The target is a CMP/dCMP-type deaminase domain-containing protein from Pseudomonadota.

Target sequence: MTSRHDQYGMDEARVSQRYSKDPSTQVGCAIIGPGGEVRAKGRNGFPRGCRDDVEIYVDRPRKHLRVTHAEANAVAAAARVGTPLAGSTAYVTAPCCSQCAALLIQAGIVRVVWPAGAELRADWAASAAEARTLFIEAGVQFEELDYAF

Starting binder: QRFEDMSPLEQLRVVDKNPPSSPEELQERFDIFKLAADYKDEEGEAREELERRLLNAMRDYMDRYGPENQ

In silico complex, binder last:
């Protein structure tokens, strides 16, 4: 089940996670090519160049209007520099929401991996269940990894 | 102005500008920022209790990690 490649990919996602400034939720994502190379990384946060002051992060309604998910930021980072993602595996430190699943599918991701045993709020759990449905319909593989943070 | 005389938000800005130098310091900063967010979400007695906890945490943080002349 667990391979050294999957442990490495999740380690890369965890490094990105540590740099999230969101005090409540820190998520990281690493997108790894078929040859094992890191193609993109991202963490949840505000867009590049926008204010990221603590006042905004502690104002939850405003933070939720501005924050972008780690998966979306990883895809956007690849797009910014022209790195192809098709055929890659995405490692995420938490289960994907349905919107990020759609984005990864459209980017040509063929496999998504996240840690087993996450406990999720009901709204997140419903979104993650729809994400799995989207992956099944699109033929994208998804796996839970036995991973120690 | 003295740190203790600042409003909670002003104190939070000072904490935020203090660059962390270790993983332990960084985690303590996140704990403070989460407490600040909880404080802003609450009202009444719950907010008053969170404010006391927040002010104490920021004071303790600055005593441990802050510059000498704050």
């Amino acid at each position: 089940m667990t391979s050294r490649h999957d442990q490495y990919g999740m380690d890369e996602a965890r490094v990105s996670q540590r740099y999230s400034k969101d005090p409540s939720t820190q998520v990281g994502c690493a997108i790894i090519g078929p040859g094992g190379e890191v193609r993109a990384k991202g963490r949840n946060g505000f867009p590049r160049g926008c204010r990221d002051d603590v006042e905004i992060y502690v104002d939850r309604p405003r933070k939720h209007l501005r924050v972008t998910h780690a998966e979306a930021n990883a895809v956007a980072a690849a797009a910014r520099v022209g790195t192809p993602l098709a055929g890659s595996t995405a490692y995420v430190t938490a289960p994907c929401c349905s919107q990020c699943a759609a984005l990864l599918i459209q980017a040509g991701i063929v496999r998504v991996v996240w840690p087993a045993g996450a406990e999720l709020r009901a709204d997140w759990a419903a979104s993650a269940a729809e994400a799995r449905t989207l992956f099944i319909e699109a033929g994208v593989q998804f796996e839970e990894l036995d991973y120690a943070f | 102005q003295r740190f203790e005389d600042m409003s909670p938000l002003e104190q939070l800005r000072v904490v935020d500008k203090n660059p962390p130098s270790s993983p332990e310091e960084l985690q303590e900063r996140f704990d403070i920022f989460k407490l600040a967010a909880d404080y802003k979400d609450e009202e009444g007695e719950a907010r008053e209790e969170l404010e006391r906890r927040l002010l104490n945490a920021m004071r303790d943080y600055m005593d441990r990690y802050g510059p000498e002349n704050q």

Every effect reported here was computed from a predicted structure, and nothing was measured.

The first variant, L26F+K34R, was predicted to bind the target more tightly than the starting design. On the binder's second helix, L26 had only grazed target R18, whereas F26 packed against both R18 and Y19. Binder K34 had sat near the like-charged target R60, and R34 brushed that residue and P23. The aromatic ring may have offered a broader packing surface, but this comparison could not separate the mutations. Both entered the baseline.

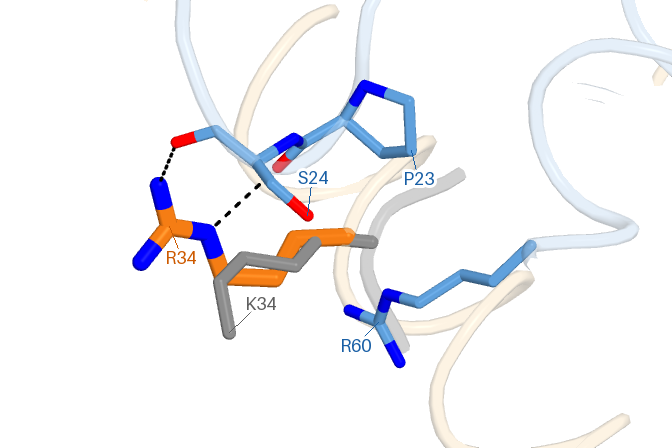
K34R near target P23, S24 and R60, with the old side chain in gray, the new one in orange and target residues in blue. In every panel, a dashed line is a polar contact in that particular model; a bond that most other predictions lack is treated as absent in the text.

In the modelled complex, K40N bound more favorably than the baseline and was kept. The lysine, farther along helix 2, had rested against target V58 and D59. Asparagine instead formed a hydrogen bond to the backbone of V58, suggesting that a short amide suited this spot better than a long, flexible, charged side chain.

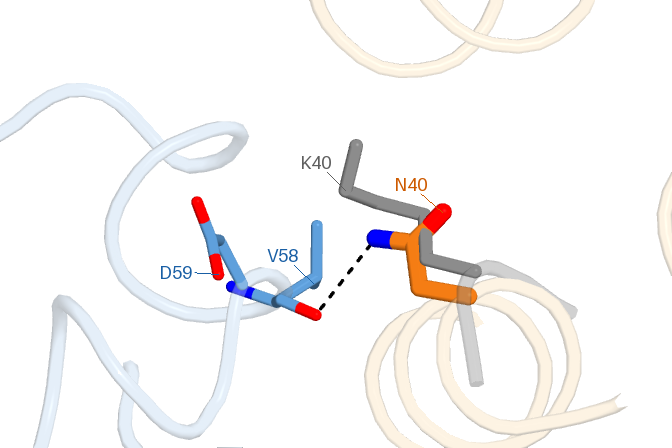
K40N beside target V58 and D59.

F30R decreased the binder's predicted affinity and was dropped. In helix 2, phenylalanine had packed against target R18, S20 and Q26. Arginine hydrogen-bonded to the backbones of R18 and S20 and touched P23 and Q26, while binder L9 and A37 lost contacts. The new bonds may not have repaid the cost of drawing a charged group out of water.

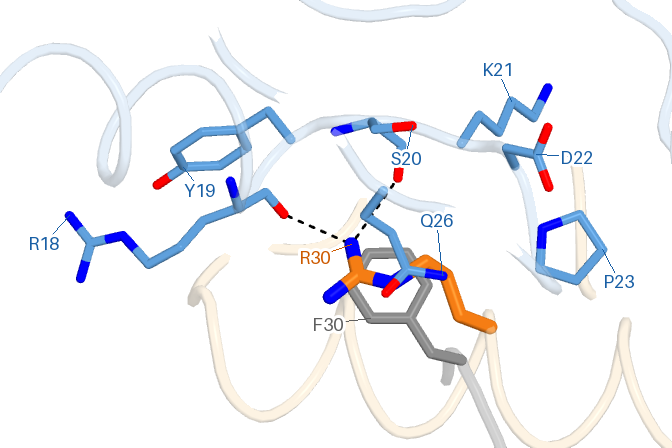
F30R among target R18, S20, P23 and Q26.

L9M+F30M+M62E was predicted to tighten binding and became the baseline. In helix 1, M9 lay against target E55 as leucine had, while position 62 in helix 3 had no lasting target contact before or after. M30 traded the ring's partners for target K21 and P23. Nearby, binder F26 gained packing with target S20 and K21, and binder Q27 bonded to the backbone of target R18. A flexible methionine may have let this region settle, though no mutation was tested alone.

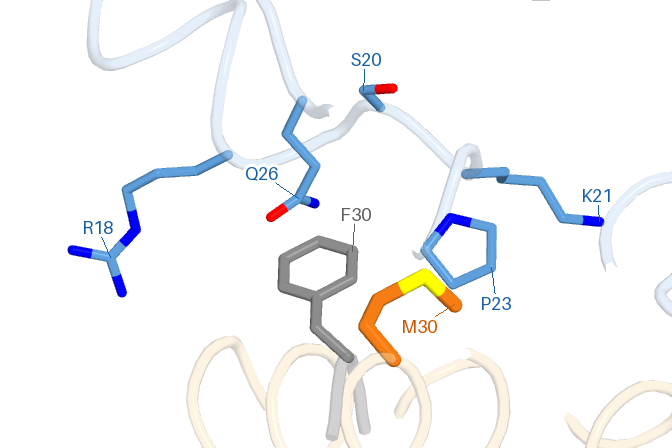
F30M with target R18, S20, K21, P23 and Q26.

When modelled with the target, R13Q+F33W+R34Q bound far less favorably than the baseline. Binder R13 had formed a salt bridge with target E55, binder F33 had packed against target P23 and V54, and binder R34 had also touched P23. The variant could not be placed reliably, so lost charge pairing and crowding by tryptophan were only possible explanations.

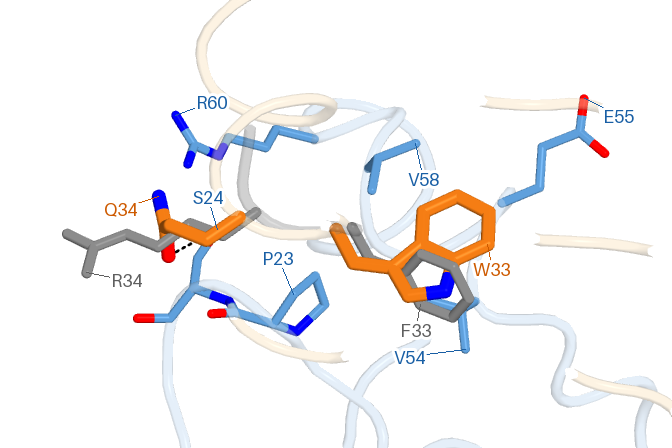
F33W+R34Q near target P23, V54 and R60.

F26A+R34K+A37G sharply lowered the computed affinity. Alanine gave up the ring's packing against target Y19, S20 and K21, and glycine barely reached target V58 and R60, where binder A37 had rested. K34 kept contact with target P23 and added a backbone hydrogen bond with R60. Stripping nonpolar surface from helix 2 probably hurt, and glycine can also destabilize a helix.

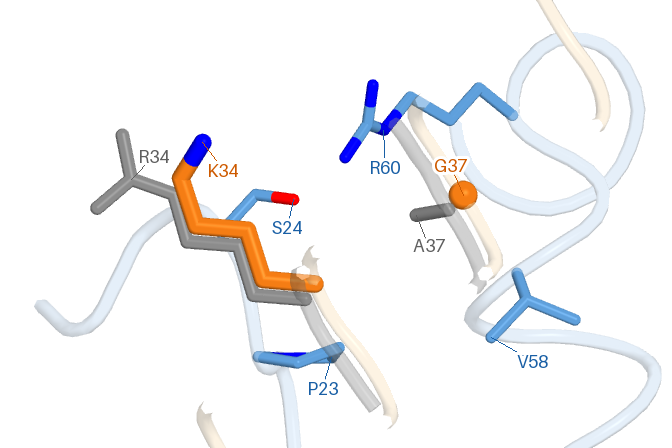
R34K+A37G beside target P23, S24, V58 and R60.

F26L, a return to the original leucine, was predicted to loosen binding. Leucine made no stable contact where phenylalanine had met target Y19, S20 and K21. Binder Q27 lost its hydrogen bond, and binder D16 lost both a salt bridge to target K21 and a bond to the backbone of target V54. This reversal isolated the value of the ring, which may have steadied those other contacts too.

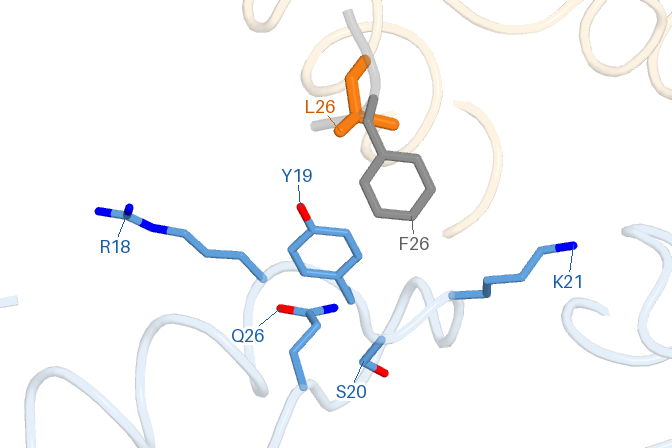
F26L with target R18, Y19, S20 and K21.

The F33S variant bound less favorably in the predicted complex. From the middle of helix 2, phenylalanine had spanned target P23 and V54, linking two separate stretches of the target chain. The small, polar serine reached only P23, and probably made a poor partner for that nonpolar patch.

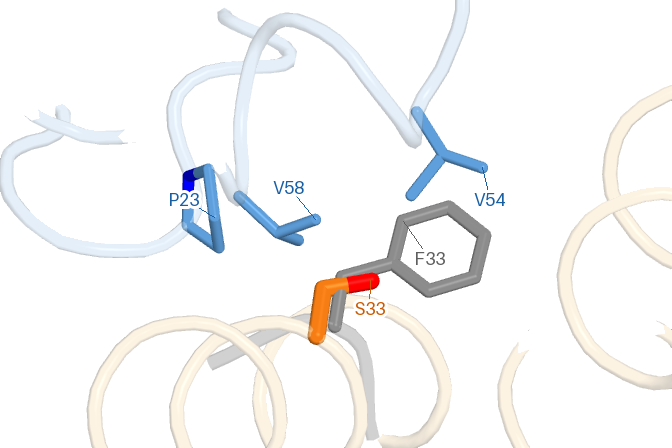
F33S facing target P23, V54 and V58.

R34W+A36T+D41E greatly reduced the expected affinity. In the baseline, these helix 2 residues had respectively touched target P23, packed against target V58 and formed a salt bridge with target R60. Every replacement was larger, which may have spoiled the fit, but no dependable binding arrangement emerged to show how.

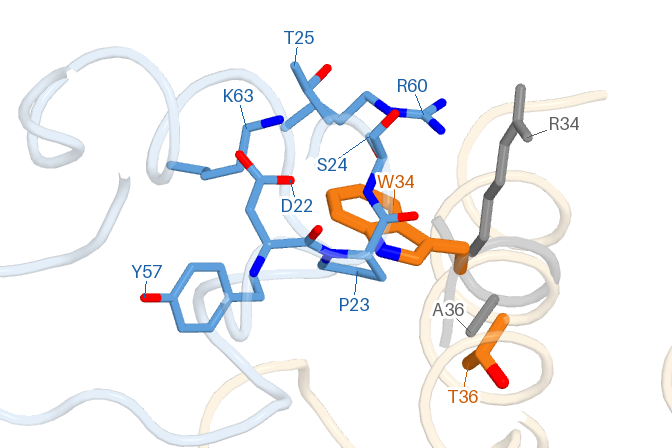
R34W+A36T laid onto the earlier design's pose, near target P23, S24, Y57 and R60.

With R34I alone, the binder was predicted to hold the target much more loosely. Isoleucine still packed against target P23 and removed a positive charge from beside target R60, which might have seemed helpful. Binder Q27 did lose its bond to the backbone of target R18, but the contacts did not fully explain so large a drop.

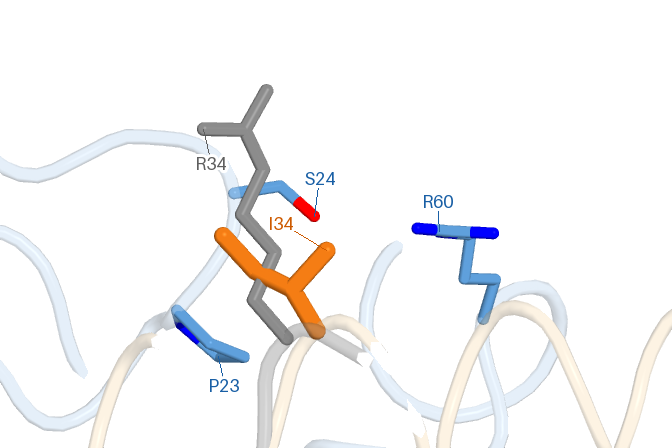
R34I next to target P23, S24 and R60.

In the computed complex, F33M bound far less favorably than the baseline. Methionine retained the contacts with target P23 and V54 and added Y57 and V58, while binder M30 slipped off target P23. Touching more residues was apparently no substitute for the flat, rigid shape of phenylalanine.

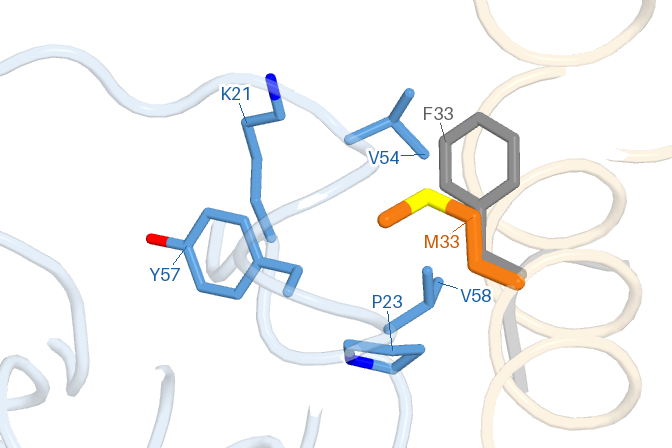
F33M among target P23, V54, Y57 and V58.

M9Y+D16W+A37M cut the predicted affinity steeply. Binder M9 had rested on target E55, and binder A37 on target V58 and R60. Binder D16 had tied helix 1 to target K21 and V54, and tryptophan could not reproduce its salt bridge. All three mutations added bulk, but without a trustworthy pose the loss could not be traced to any one.

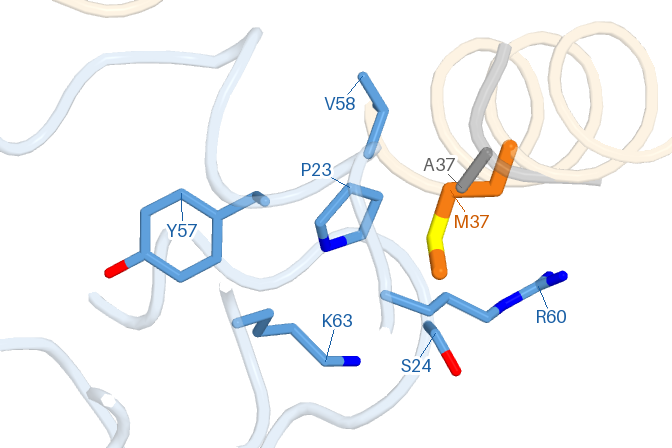
A37M near target P23, Y57, V58 and R60.

Q27E+R34N was predicted to weaken binding. N34 hydrogen-bonded to target R60 in place of arginine's packing against P23. E27 lost the bond to the backbone of target R18, plausibly because glutamate lacks glutamine's hydrogen bond donor. Binder F26 also came away from target Y19 and S20.

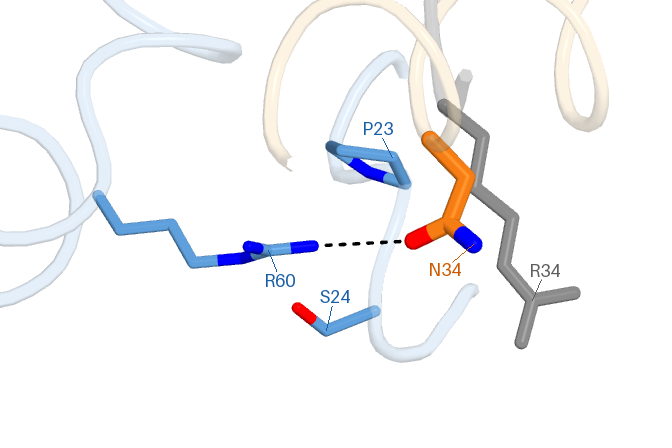
R34N beside target P23, S24 and R60.

Modelled against the target, R13H+Q27E+D38E bound much less favorably. Histidine replaced the salt bridge to target E55 with a hydrogen bond, and E27 again lost target R18. E38 kept aspartate's charge but not its salt bridge to target R60, hinting that side chain length mattered there. Polar links thus suffered on both helices, and their separate costs were unknown.

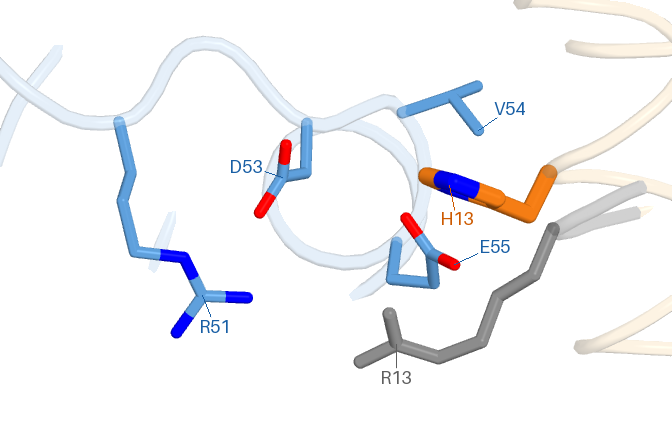
R13H with target R51, D53, V54 and E55.

R34F caused a large fall in computed affinity. The ring packed against target P23 and S24, but binder F26 lost target Y19 and S20, and binder D16 lost its bond to the backbone of target V54. As with isoleucine, a hydrophobic residue here seemed to fit locally while disturbing contacts farther away.

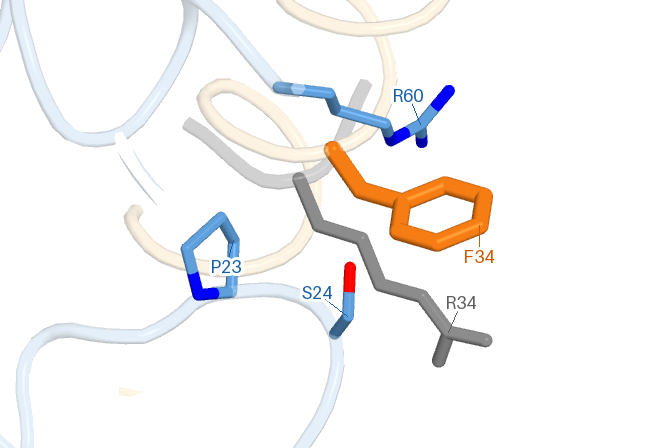
R34F facing target P23, S24 and R60.

F33I was predicted to make binding much looser. Isoleucine touched target P23 and V54 just as phenylalanine had, although binder D16 lost its salt bridge to target K21. Together with the serine and methionine variants, this suggested a preference for the phenyl ring itself. The contacts did not reveal why serine was the least damaging of the three.

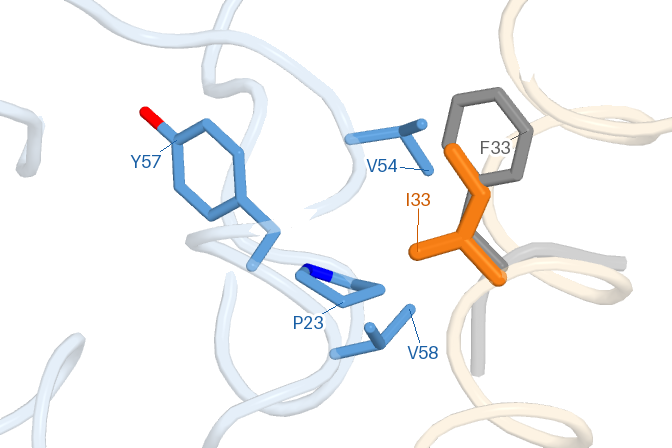
F33I near target P23, V54, Y57 and V58.

In the modelled complex, A37I bound far less favorably than the baseline. Isoleucine kept alanine's partners, target V58 and R60, and also reached P23, Y57 and K63. Meanwhile, binder R13 lost its packing against target E55, and binder D16 its salt bridge to target K21. A branched side chain in this close-fitting spot may have nudged helix 1 out of position.

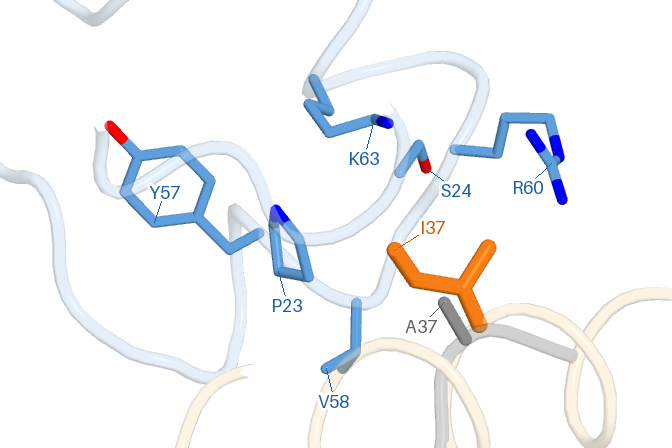
A37I among target P23, Y57, V58, R60 and K63.

A37Y+D38Q lowered the predicted affinity. Tyrosine added packing with target P23, S24 and K63, plus a hydrogen bond to K63, but binder M30 and F33 both lost target P23. The neutral Q38 gave up the salt bridge to target R60. Either mutation could have been responsible, and since the pair fared better than A37I, size at position 37 was probably not the whole story.

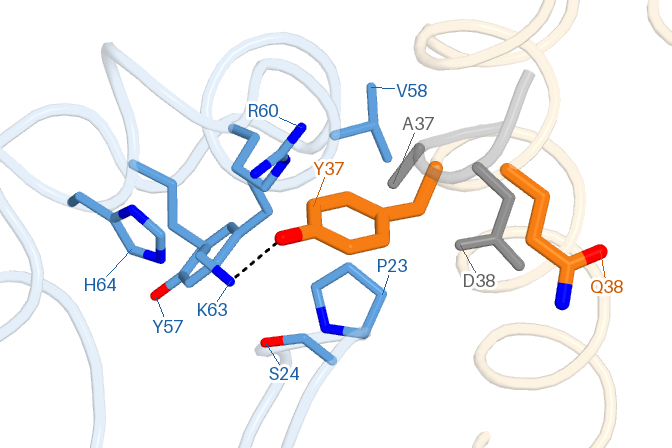
A37Y+D38Q with target P23, S24, V58, R60 and K63.

L12K+R13F was expected to bind far more loosely than the baseline. In helix 1, L12 had packed against target V54 and R13 had paired with target E55. The mutations put a charge where the partner was nonpolar and a nonpolar ring where it was charged. That mismatch was a plausible cause, though the variant's placement was too uncertain to confirm it.

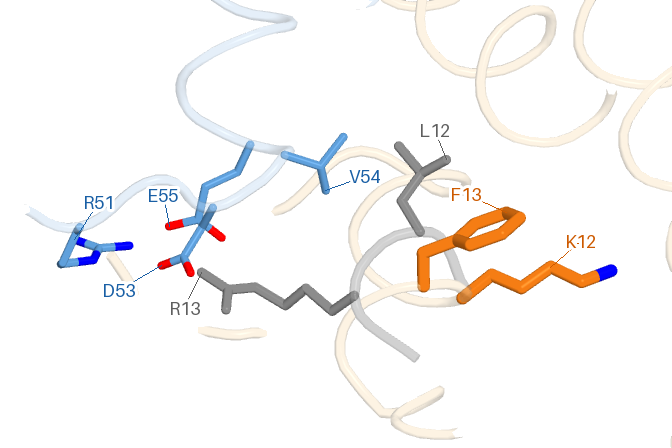
L12K+R13F near target D53, V54 and E55.

The best design overall was therefore the baseline set by the fourth variant. It carried L9M+L26F+F30M+K34R+K40N+M62E and was predicted to bind far better than the starting binder, with a confidently modelled interface.

Final binder: QRFEDMSPMEQLRVVDKNPPSSPEEFQERMDIFRLAADYNDEEGEAREELERRLLNAMRDYEDRYGPENQ

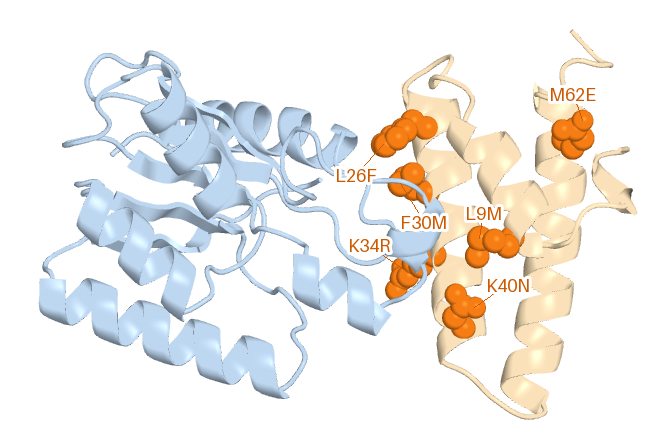
The whole final complex, with the target in pale blue, the binder in pale orange and side chains that differ from the start as orange spheres.

Against this target, the predictions favored a second helix with closely fitted nonpolar side chains. That meant phenylalanine at binder position 26 against target Y19, S20 and K21, and phenylalanine at 33 across target P23 and V54. The best design also had methionine at 30 against target K21 and P23, and small alanines at 36 and 37 against target V58, although the evidence for M30 and A36 came only from combined mutations.

Around that core, the predictions favored well-placed polar groups. On helix 1, R13 paired with target E55 and D16 with target K21, while M9 and L12 supplied packing. On helix 2, D38 and D41 paired with target R60, and the amides Q27 and N40 bonded to the target backbone at R18 and V58. Arginine was preferred at binder position 34 despite the like charge nearby.

The changes to avoid, by these predictions, were arginine at binder position 30, hydrophobic residues at 34, replacing either phenylalanine, enlarging A37, and probably disrupting the salt bridges. Several variants gained local contacts and still lost predicted affinity, so a new contact is best judged by what happens to the rest of the interface.